# Fitting a nanobody to the FAD-binding domain of yeast cytochrome b5 reductase

A surface made of strands and loops poses a mixed chemical problem. Nonpolar side chains lie next to polar groups and exposed backbone, so a binder that covers the former risks stripping water from the latter. The site here was such a surface, on the FAD-binding FR-type domain of NADH-cytochrome b5 reductase 1 from Saccharomyces cerevisiae.

Target sequence: NDFQSFPLVEKTILTHNTSMYKFGLPHADDVLGLPIGQHIVIKANINGKDITRSYTPTSLDGDTKGNFELLVKSYPTGNVSKMIGELKIGDSIQIKGPRGNYHYE

Starting nanobody (VHH): QLQLVESGGGLVQAGGSMRLSCAASGFSGNFFMGWHRQAPGKQRELVAKIWNKYPYYDDSVKGRFTISRDNTKNTVYLQMNSLKVEDTAVYYCAATIFDGHGEETYWGQGTQVTVSS

A model of the two together, with the target as the first chain:
């Protein structure tokens, strides 16, 4: 219910299976605001079924505003990473967070 | 009221240059701005778009066209160089906003670009 959509604004290919993905936020001064011990959850609809995976955004120097970045390695059997790798500029992902799923461990 | 106003079209000889402008009013926040074009009898196709300072180009125009944006005026520019007869089309300004649940695209009225041989 609290998943939000953000568009891919830049993709940088690093290797044959690893790329950096930059997603836009609604305002220039927005930050994702990831507290220590938290992550975002990305949802993909695969064959009519919602599958989720947790990602920790790649940290840049303290001026990462108006966007956030993910470093994603694609795996042959990875559903969410494959969906991310197929995004075109302007396509959106659905994310939830930044939130912690656990407070112990 | 959300509004997109294009300017700068017209007639130009092949090999020439032309600059289009599009002013957006009533928009706030981050959003894509860009240009699509529609030639007679063809579907509207993306030419270029820009989010803040991050441009994206269709392969057919890469290296010949440059998109830029003045965020203080919410105005996007398309510098078109080395124009070809195939670039002849109506060029539409577009703005696409995202509200967390989906996207919505707004269109200008279009400006004709005609490239003569």
């Amino acid at each position: 219910n609290d998943f939000q959509s953000f568009p891919l604004v830049e993709k940088t290919i690093l290797t044959h299976n690893t790329s950096m993905y930059k997603f836009g936020l609604p305002h220039a001064d927005d930050v994702l605001g990831l507290p220590i011990g938290q992550h975002i959850v990305i949802k993909a609809n695969i064959n009519g079924k919602d599958i989720t995976r947790s990602y920790t955004p790649t940290s840049l120097d303290g001026d990462t505003k108006g966007n956030f970045e993910l470093l994603v390695k694609s795996y042959p059997t990875g559903n969410v990473s494959k969906m991310i790798g197929e995004l075109k500029i302007g396509d959106s992902i659905q994310i939830k967070g930044p939130r912690g799923n656990y407070h112990y461990e | 009221q959300l509004q997109l106003v294009e300017s700068g079209g017209g007639l130009v000889q092949a090999g020439g240059s032309m600059r289009l402008s599009c002013a957006a009013s009533g928009f706030s926040g981050n959003f894509f701005m860009g240009w699509h074009r529609q030639a007679p009898g063809k579907q509207r196709e993306l030419v270029a778009k820009i989010w803040n300072k991050y441009p994206y180009y269709d392969d057919s125009v890469k290296g010949r066209f440059t998109i830029s944006r003045d965020n203080t005026k919410n105005t996007v520019y398309l510098q078109m160089n080395s124009l070809k007869v195939e670039d002849t089309a109506v060029y539409y300004c577009a703005a696409t906003i995202f509200d967390g649940h989906g996207e919505e695209t707004y269109w200008g009225q279009g400006t004709q670009v005609t490239v003569s041989s």

All structures and changes in binding were computed, and none was checked by experiment. Numbering runs sequentially along each chain, without an antibody scheme.

Initially, the nanobody's CDR1 loop set N30 against target L25, P26 and H27, and F32 over target P7, V9, I89 and G90. In CDR2, W51 covered target P7, V9 and G24, Y54 met target E10 and K22, and K49 and Y56 touched target I89. CDR3 placed F98 on target P7 and paired the G100 backbone with that of target S5. A script chose the mutations, applying each set to the current lead, the best design so far.

## CDR1, CDR3 and the aromatics between them

Step 1, N30M/F98Y, was predicted to be harmless, scoring about level with the start. Methionine lost asparagine's hydrogen bond to the target's L25 backbone but reached its A28. Y98 stayed on target P7, and its added hydroxyl bonded to the target's G90 backbone. Gains and losses may have cancelled, and the starting design remained the current lead.

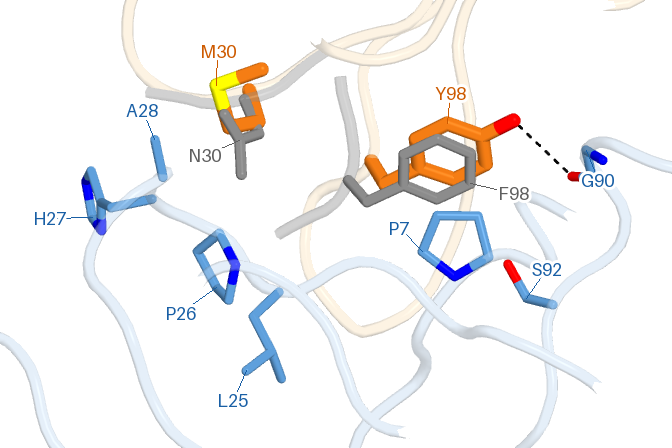
N30M/F98Y, with old side chains gray, new ones orange and target residues blue, including P7, L25, P26 and G90. Here and below, any dashes link polar atoms that lie close in one sampled model; the text goes by what most predictions agree on, which may be fewer bonds.

In step 2, F32Y/Y54W scored far below the start. One mutation added a hydroxyl to a ring lying on largely nonpolar target residues, and the other enlarged the ring beside target E10 and K22. No reliable complex emerged, so contacts could not show whether polarity, bulk or something else was responsible.

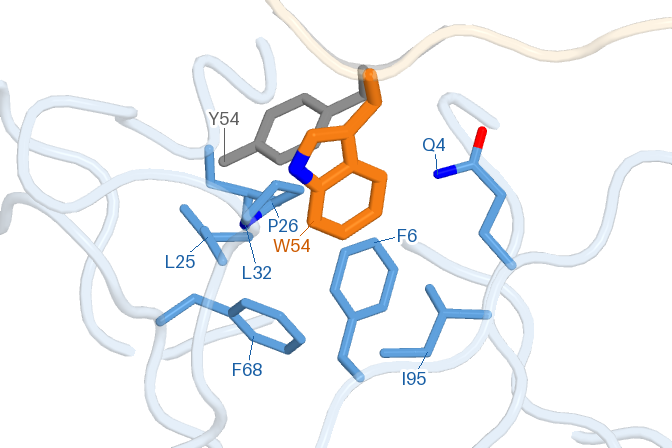
Y54W near target F6, L25 and P26, with the old binder laid onto the new pose.

Step 3 tried D99K/H101S in CDR3, which was predicted to be harmless and was not kept. Position 99 had no stable contact with either charge, which may explain its tolerance. Where H101 had only grazed target S5, the S101 backbone hydrogen-bonded to it, without an overall gain.

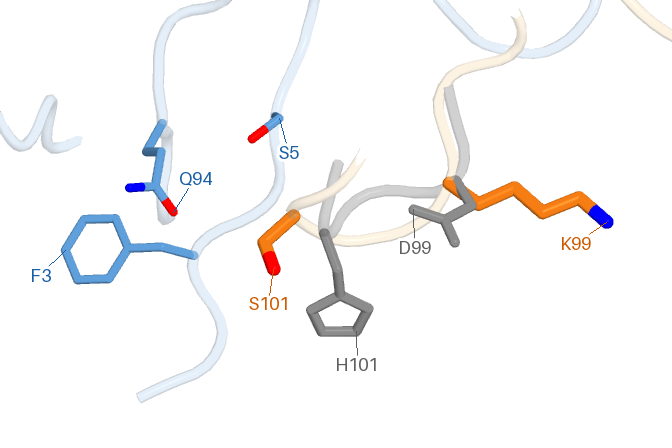
D99K/H101S with target F3, S5 and Q94.

W51Y/F98Y/H101S, step 4, was predicted to be helpful and became the current lead. The pose shifted. The smaller Y51 kept tryptophan's partners and added target L25 and P26. Y98 spread over target S5, P7, G90 and S92 and bonded to the G90 backbone, while S101 merely brushed target Q94. Binder N52 took over hydrogen bonding to the target's L25 backbone from binder N30.

F98Y and H101S had each appeared without a net gain, which suggests a role for W51Y, but the benefit may have required the combination.

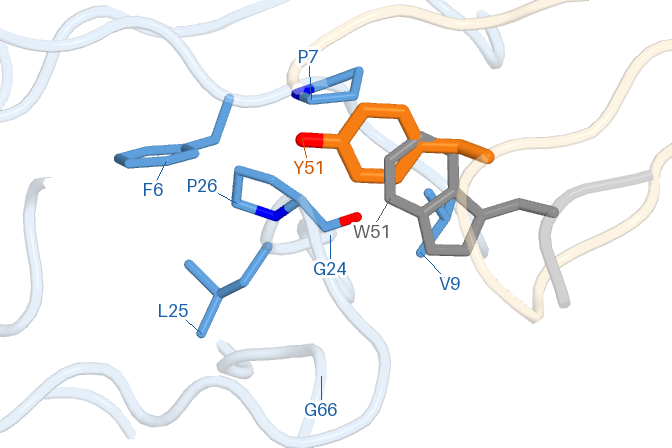
W51Y among target P7, V9, G24, L25 and P26.

## The flanks at target N67 and S92

Step 5 brought Y54F/S101T, and the pair scored below the current lead. Without a hydroxyl, position 54 lost its hydrogen bond to target N67, although the ring stayed against target V9, K22 and N67. T101 found no lasting partner, and binder N30 returned to the target's L25 backbone. Either the lost bond or the wider rearrangement could have mattered.

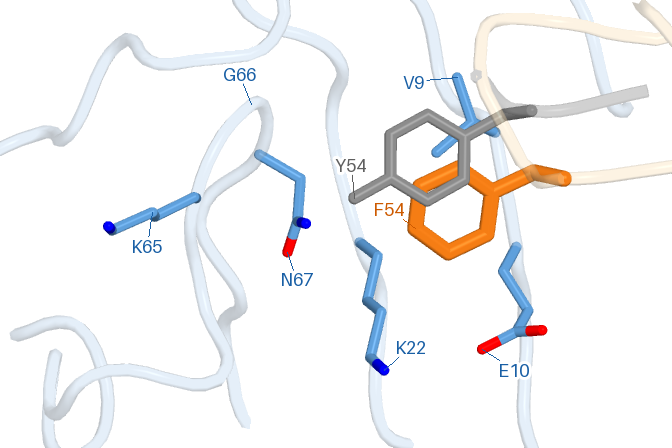
Y54F beside target V9, E10, K22 and N67.

Y56I/Y98L/E103Y, in step 6, was predicted to be very harmful. I56 still touched target I89, but L98 only skimmed the patch that tyrosine had covered and could not bond to the target's G90 backbone. Y103 exchanged glutamate's hydrogen bonds to target S92 for one to target S5. Removing a negative charge near target D91 might have offered relief, but apparently too little, and binder F32 also lost contact with target P7, V9 and G90.

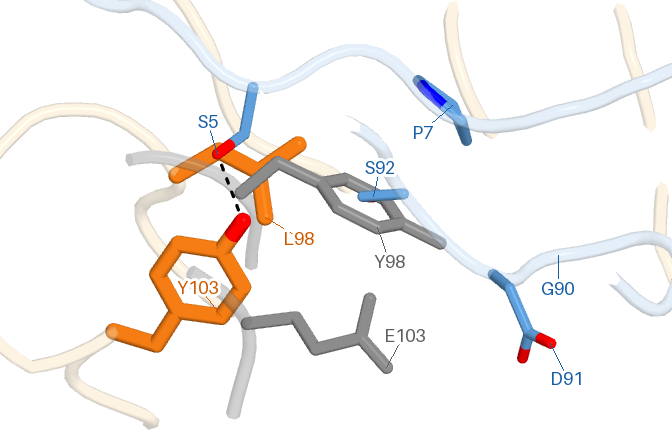
Y98L/E103Y with target S5, P7, G90, D91 and S92.

## The loop around target P26

Step 7 combined N30M/Y54F and scored slightly above the current lead, replacing it. M30 traded a hydrogen bond to the target's S5 backbone for packing against target F6, L25 and P26, natural company for a flexible, nonpolar chain. F54 again lacked the bond to target N67, while binder Y51 gained one to the target's L25 backbone. Both mutations had appeared earlier without a gain, so their value probably depended on the surrounding residues.

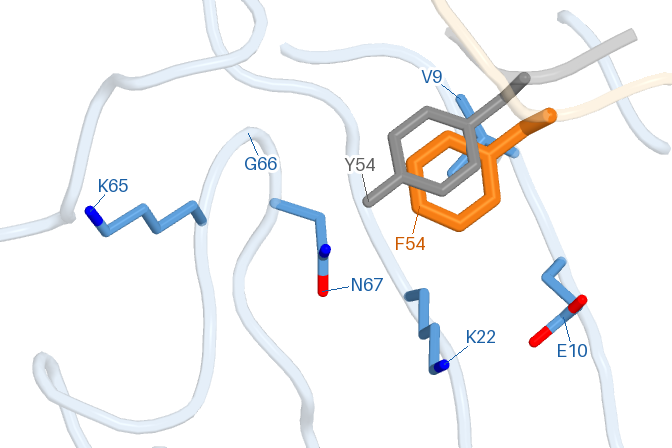
Y54F with target V9, K22, K65 and N67.

For step 8, G29W/M30F/Y56L, the prediction was strongly harmful. G29 and M30 had both lain by target P26, and large rings there may have crowded the loop, while leucine removed the aromatic face on target I89. With no dependable pose, these explanations remained guesses.

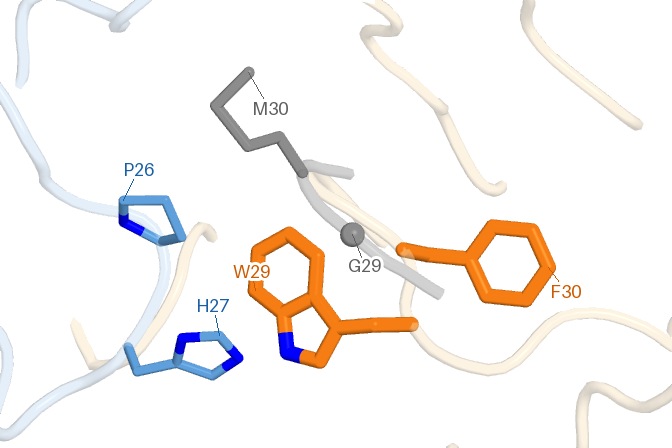
G29W/M30F by target P26 and H27, with the old binder superimposed on the new pose.

Step 9 restored three starting residues through M30N/Y51W/Y98F and scored below the current lead. N30 formed hydrogen bonds along the target backbone from L25 to H27 but left target F6. W51 lost the bond to target L25, and F98 touched only target P7. The tyrosines' ability to pack and bond at once may have been worth more than asparagine's new bonds.

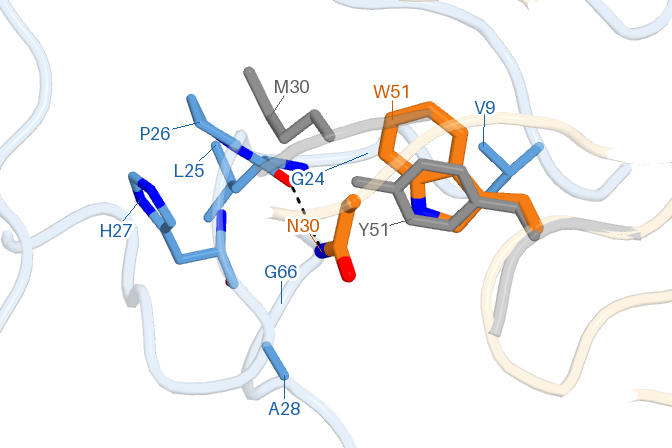
M30N/Y51W near target V9, L25, P26 and H27, with the old binder laid onto the new pose.

M30N/D99E/S101T followed in step 10 and was predicted to be harmful. N30 made the same trade of nonpolar packing for backbone bonds. E99 had no steady partner, and T101 rested on target Q94. The binder's Y51 and Y98 lost packing on target L25 and G90 respectively, hinting that the mutations disturbed the fit beyond their own positions.

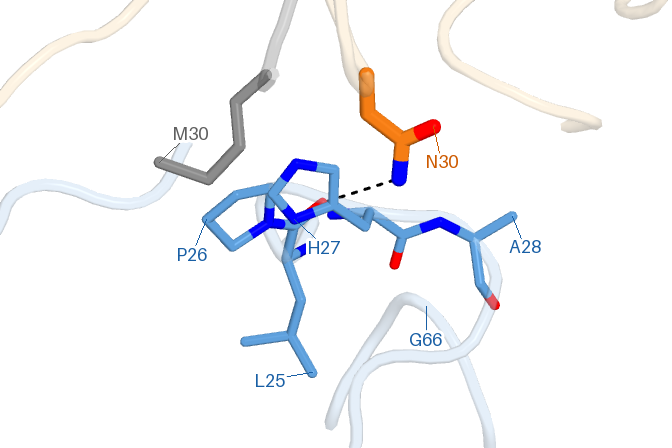
M30N against target L25, P26, H27 and A28, with the old binder overlaid on the new pose.

## CDR2, target I89 and the rim

Step 11, K49I/K53E, scored far below the current lead. Isoleucine preserved packing on target I89, but its hydrocarbon side chain could not replace lysine's hydrogen bond to that residue's backbone. At position 53, the charge reversal ended a faint contact with target K65. The missing bond was a plausible cause, although the more negative CDR2 could also have contributed.

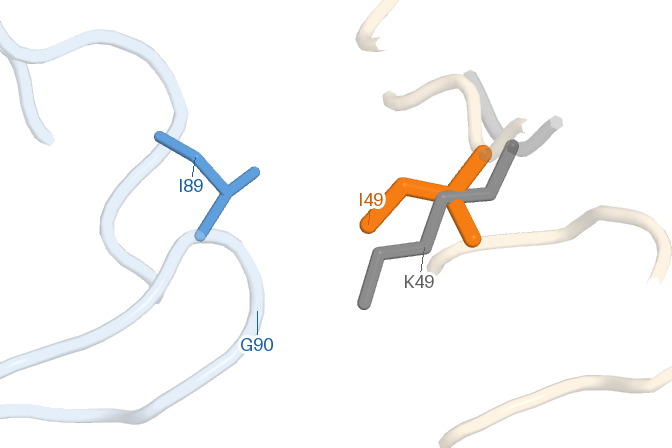
K49I next to target I89 and G90.

In step 12, P55T/D99K was predicted to be slightly helpful, and it became the current lead. Neither new side chain held a steady contact. Elsewhere, the binder's S101 backbone gained a bond to target S5, while its K49 and Y98 lost some packing. The contacts did not clearly explain this small gain.

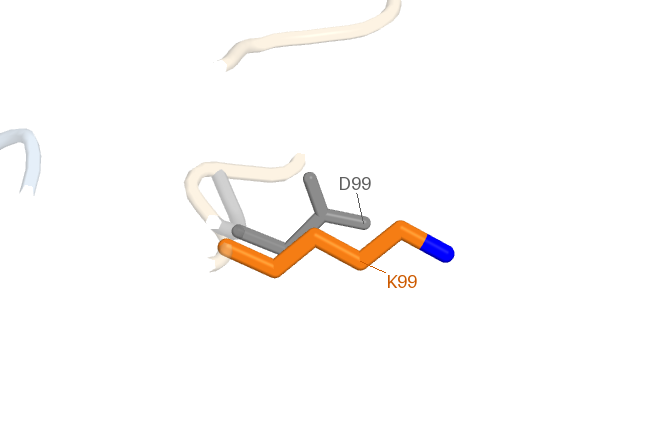
D99K, with no target residue close enough to be drawn.

## The center around target P7 and V9

M30N/Y51W/S101H made up step 13 and scored far below the current lead. N30 gave up target F6 and P7, and W51 lost both packing and a hydrogen bond at target L25. H101 added bonds to target F3 and Q94, but binder E103 lost its bond to target S92. New polar contacts at the edge apparently could not offset these losses.

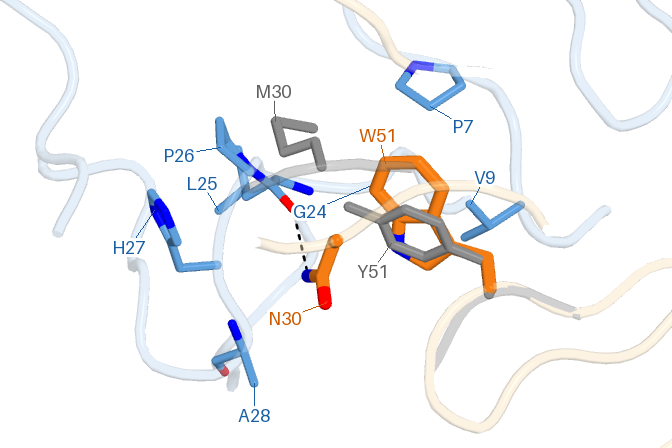
M30N/Y51W with target P7, V9, L25 and P26, the old binder being laid onto the new pose.

Step 14 introduced F54Y/Y56N/Y98I, predicted to be very harmful. Y54 recovered its bond to target N67, N56 still touched target I89, and binder K53 gained a salt bridge to target D63. However, I98 kept only target P7, losing target S92 and the bond to target G90, and the binder's G100 backbone separated from target S5. Like leucine earlier, isoleucine may have been a poor substitute at 98, though position 56 changed both times too.

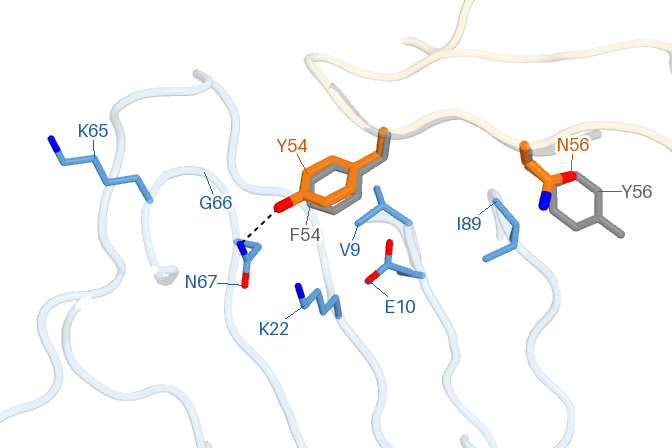
F54Y/Y56N with target V9, K22, N67 and I89.

## The edge from target I89 to S92

K53Q/E103Y, step 15, scored far below the current lead. It removed the lysine that grazed target K65 and the glutamate that bonded to target S92. The nanobody could not be placed with confidence, so the new side chains' contacts were unknown.

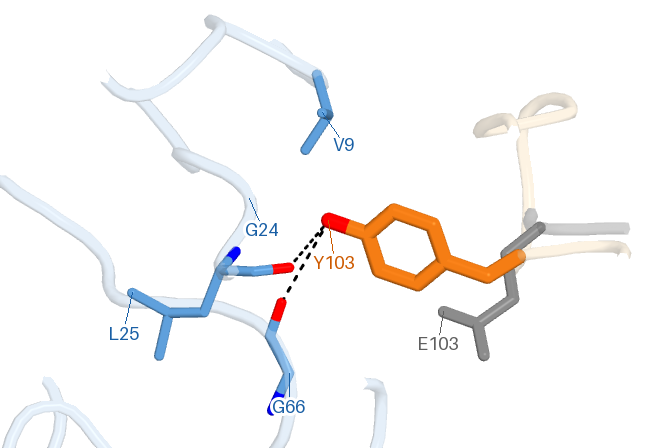
E103Y near target V9, G24, L25 and G66, with the old binder overlaid on the new pose.

Step 16, F54I/E103Y, was predicted to be strongly harmful as well. Isoleucine replaced the ring on target V9 and N67, and again no trustworthy pose resulted. Every design carrying E103Y had fallen sharply, suggesting that glutamate suited the spot by target S92 better than a bulky ring, but the mutation was never tested alone.

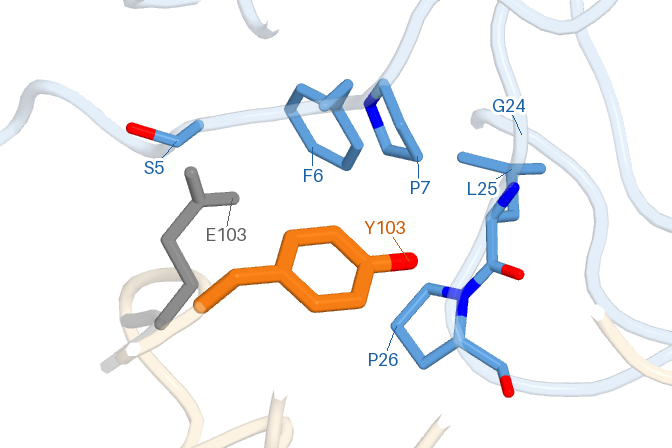
E103Y near target S5, F6, P7 and P26, with the old binder superimposed on the new pose.

With K49L/Y56I/G102Q, step 17 scored far below the current lead. The mutations removed both a hydrogen-bond donor and an aromatic ring from beside target I89, and added a side chain where glycine had approached target S5. The modelled complex was too uncertain to separate these effects.

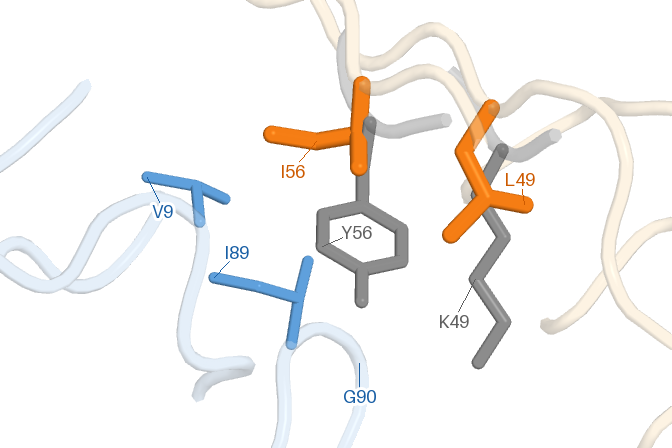
K49L/Y56I with target V9, I89 and G90.

Step 18 tested Y51W/Y56D/S101H, which was predicted to be harmful. W51 again lost target L25. D56 still met target I89, though a carboxylate is generally a poor partner for a hydrocarbon. H101 lay against target Q94, and the backbone bonds from binder positions 100 and 101 to target S5 disappeared. Any of these changes could have contributed.

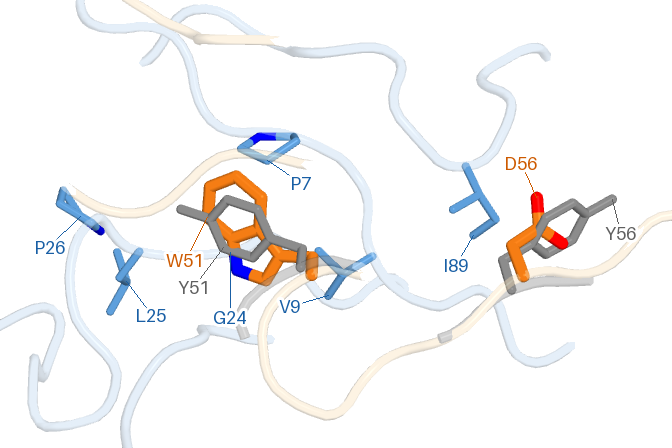
Y51W/Y56D among target P7, V9, L25 and I89.

## The whole interface

The best design came from step 12 and carried N30M/W51Y/Y54F/P55T/F98Y/D99K/H101S. It scored far above the start, and its interface was predicted with moderate confidence.

Final sequence: QLQLVESGGGLVQAGGSMRLSCAASGFSGMFFMGWHRQAPGKQRELVAKIYNKFTYYDDSVKGRFTISRDNTKNTVYLQMNSLKVEDTAVYYCAATIYKGSGEETYWGQGTQVTVSS

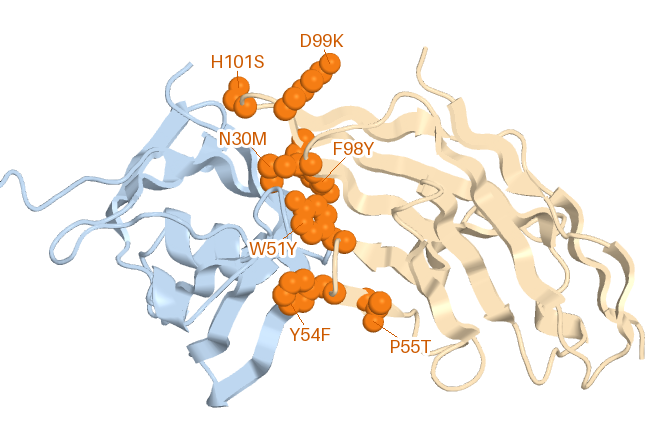
The final complex, with the target pale blue, the binder pale orange and side chains that differ from the start as orange spheres.

The predictions favored side chains that covered nonpolar surface while hydrogen-bonding to nearby target backbone. Binder Y51 did this across target P7, V9, G24 and L25, and binder Y98 across target P7, S92 and G90. Around them, the binder's flexible M30 lay on target F6, P7 and P26, its F32 spanned target P7, V9, I89 and G90, and its Y56 covered target I89. Either phenylalanine or tyrosine served at binder position 54.

Polar anchors completed the modelled interface: binder K49 to the target's I89 backbone, binder N52 to its L25 backbone, binder E103 to its S92, and the backbone of binder G100 and S101 to its S5. Binder positions 55 and 99 made no steady contact.

Since mutations always came in groups, the cautions are inferences. The predictions argued against returning to tryptophan at 51, putting aliphatic residues at 49 or 98, replacing K53 or Y56, and adding bulky rings at 29, 30 or 103. Extra hydrogen bonds at the rim did not rescue designs that had lost central contacts. Above all, the predictions favored keeping the nonpolar patch around target P7 and V9 covered, with tyrosine hydroxyls reaching the backbone on either side.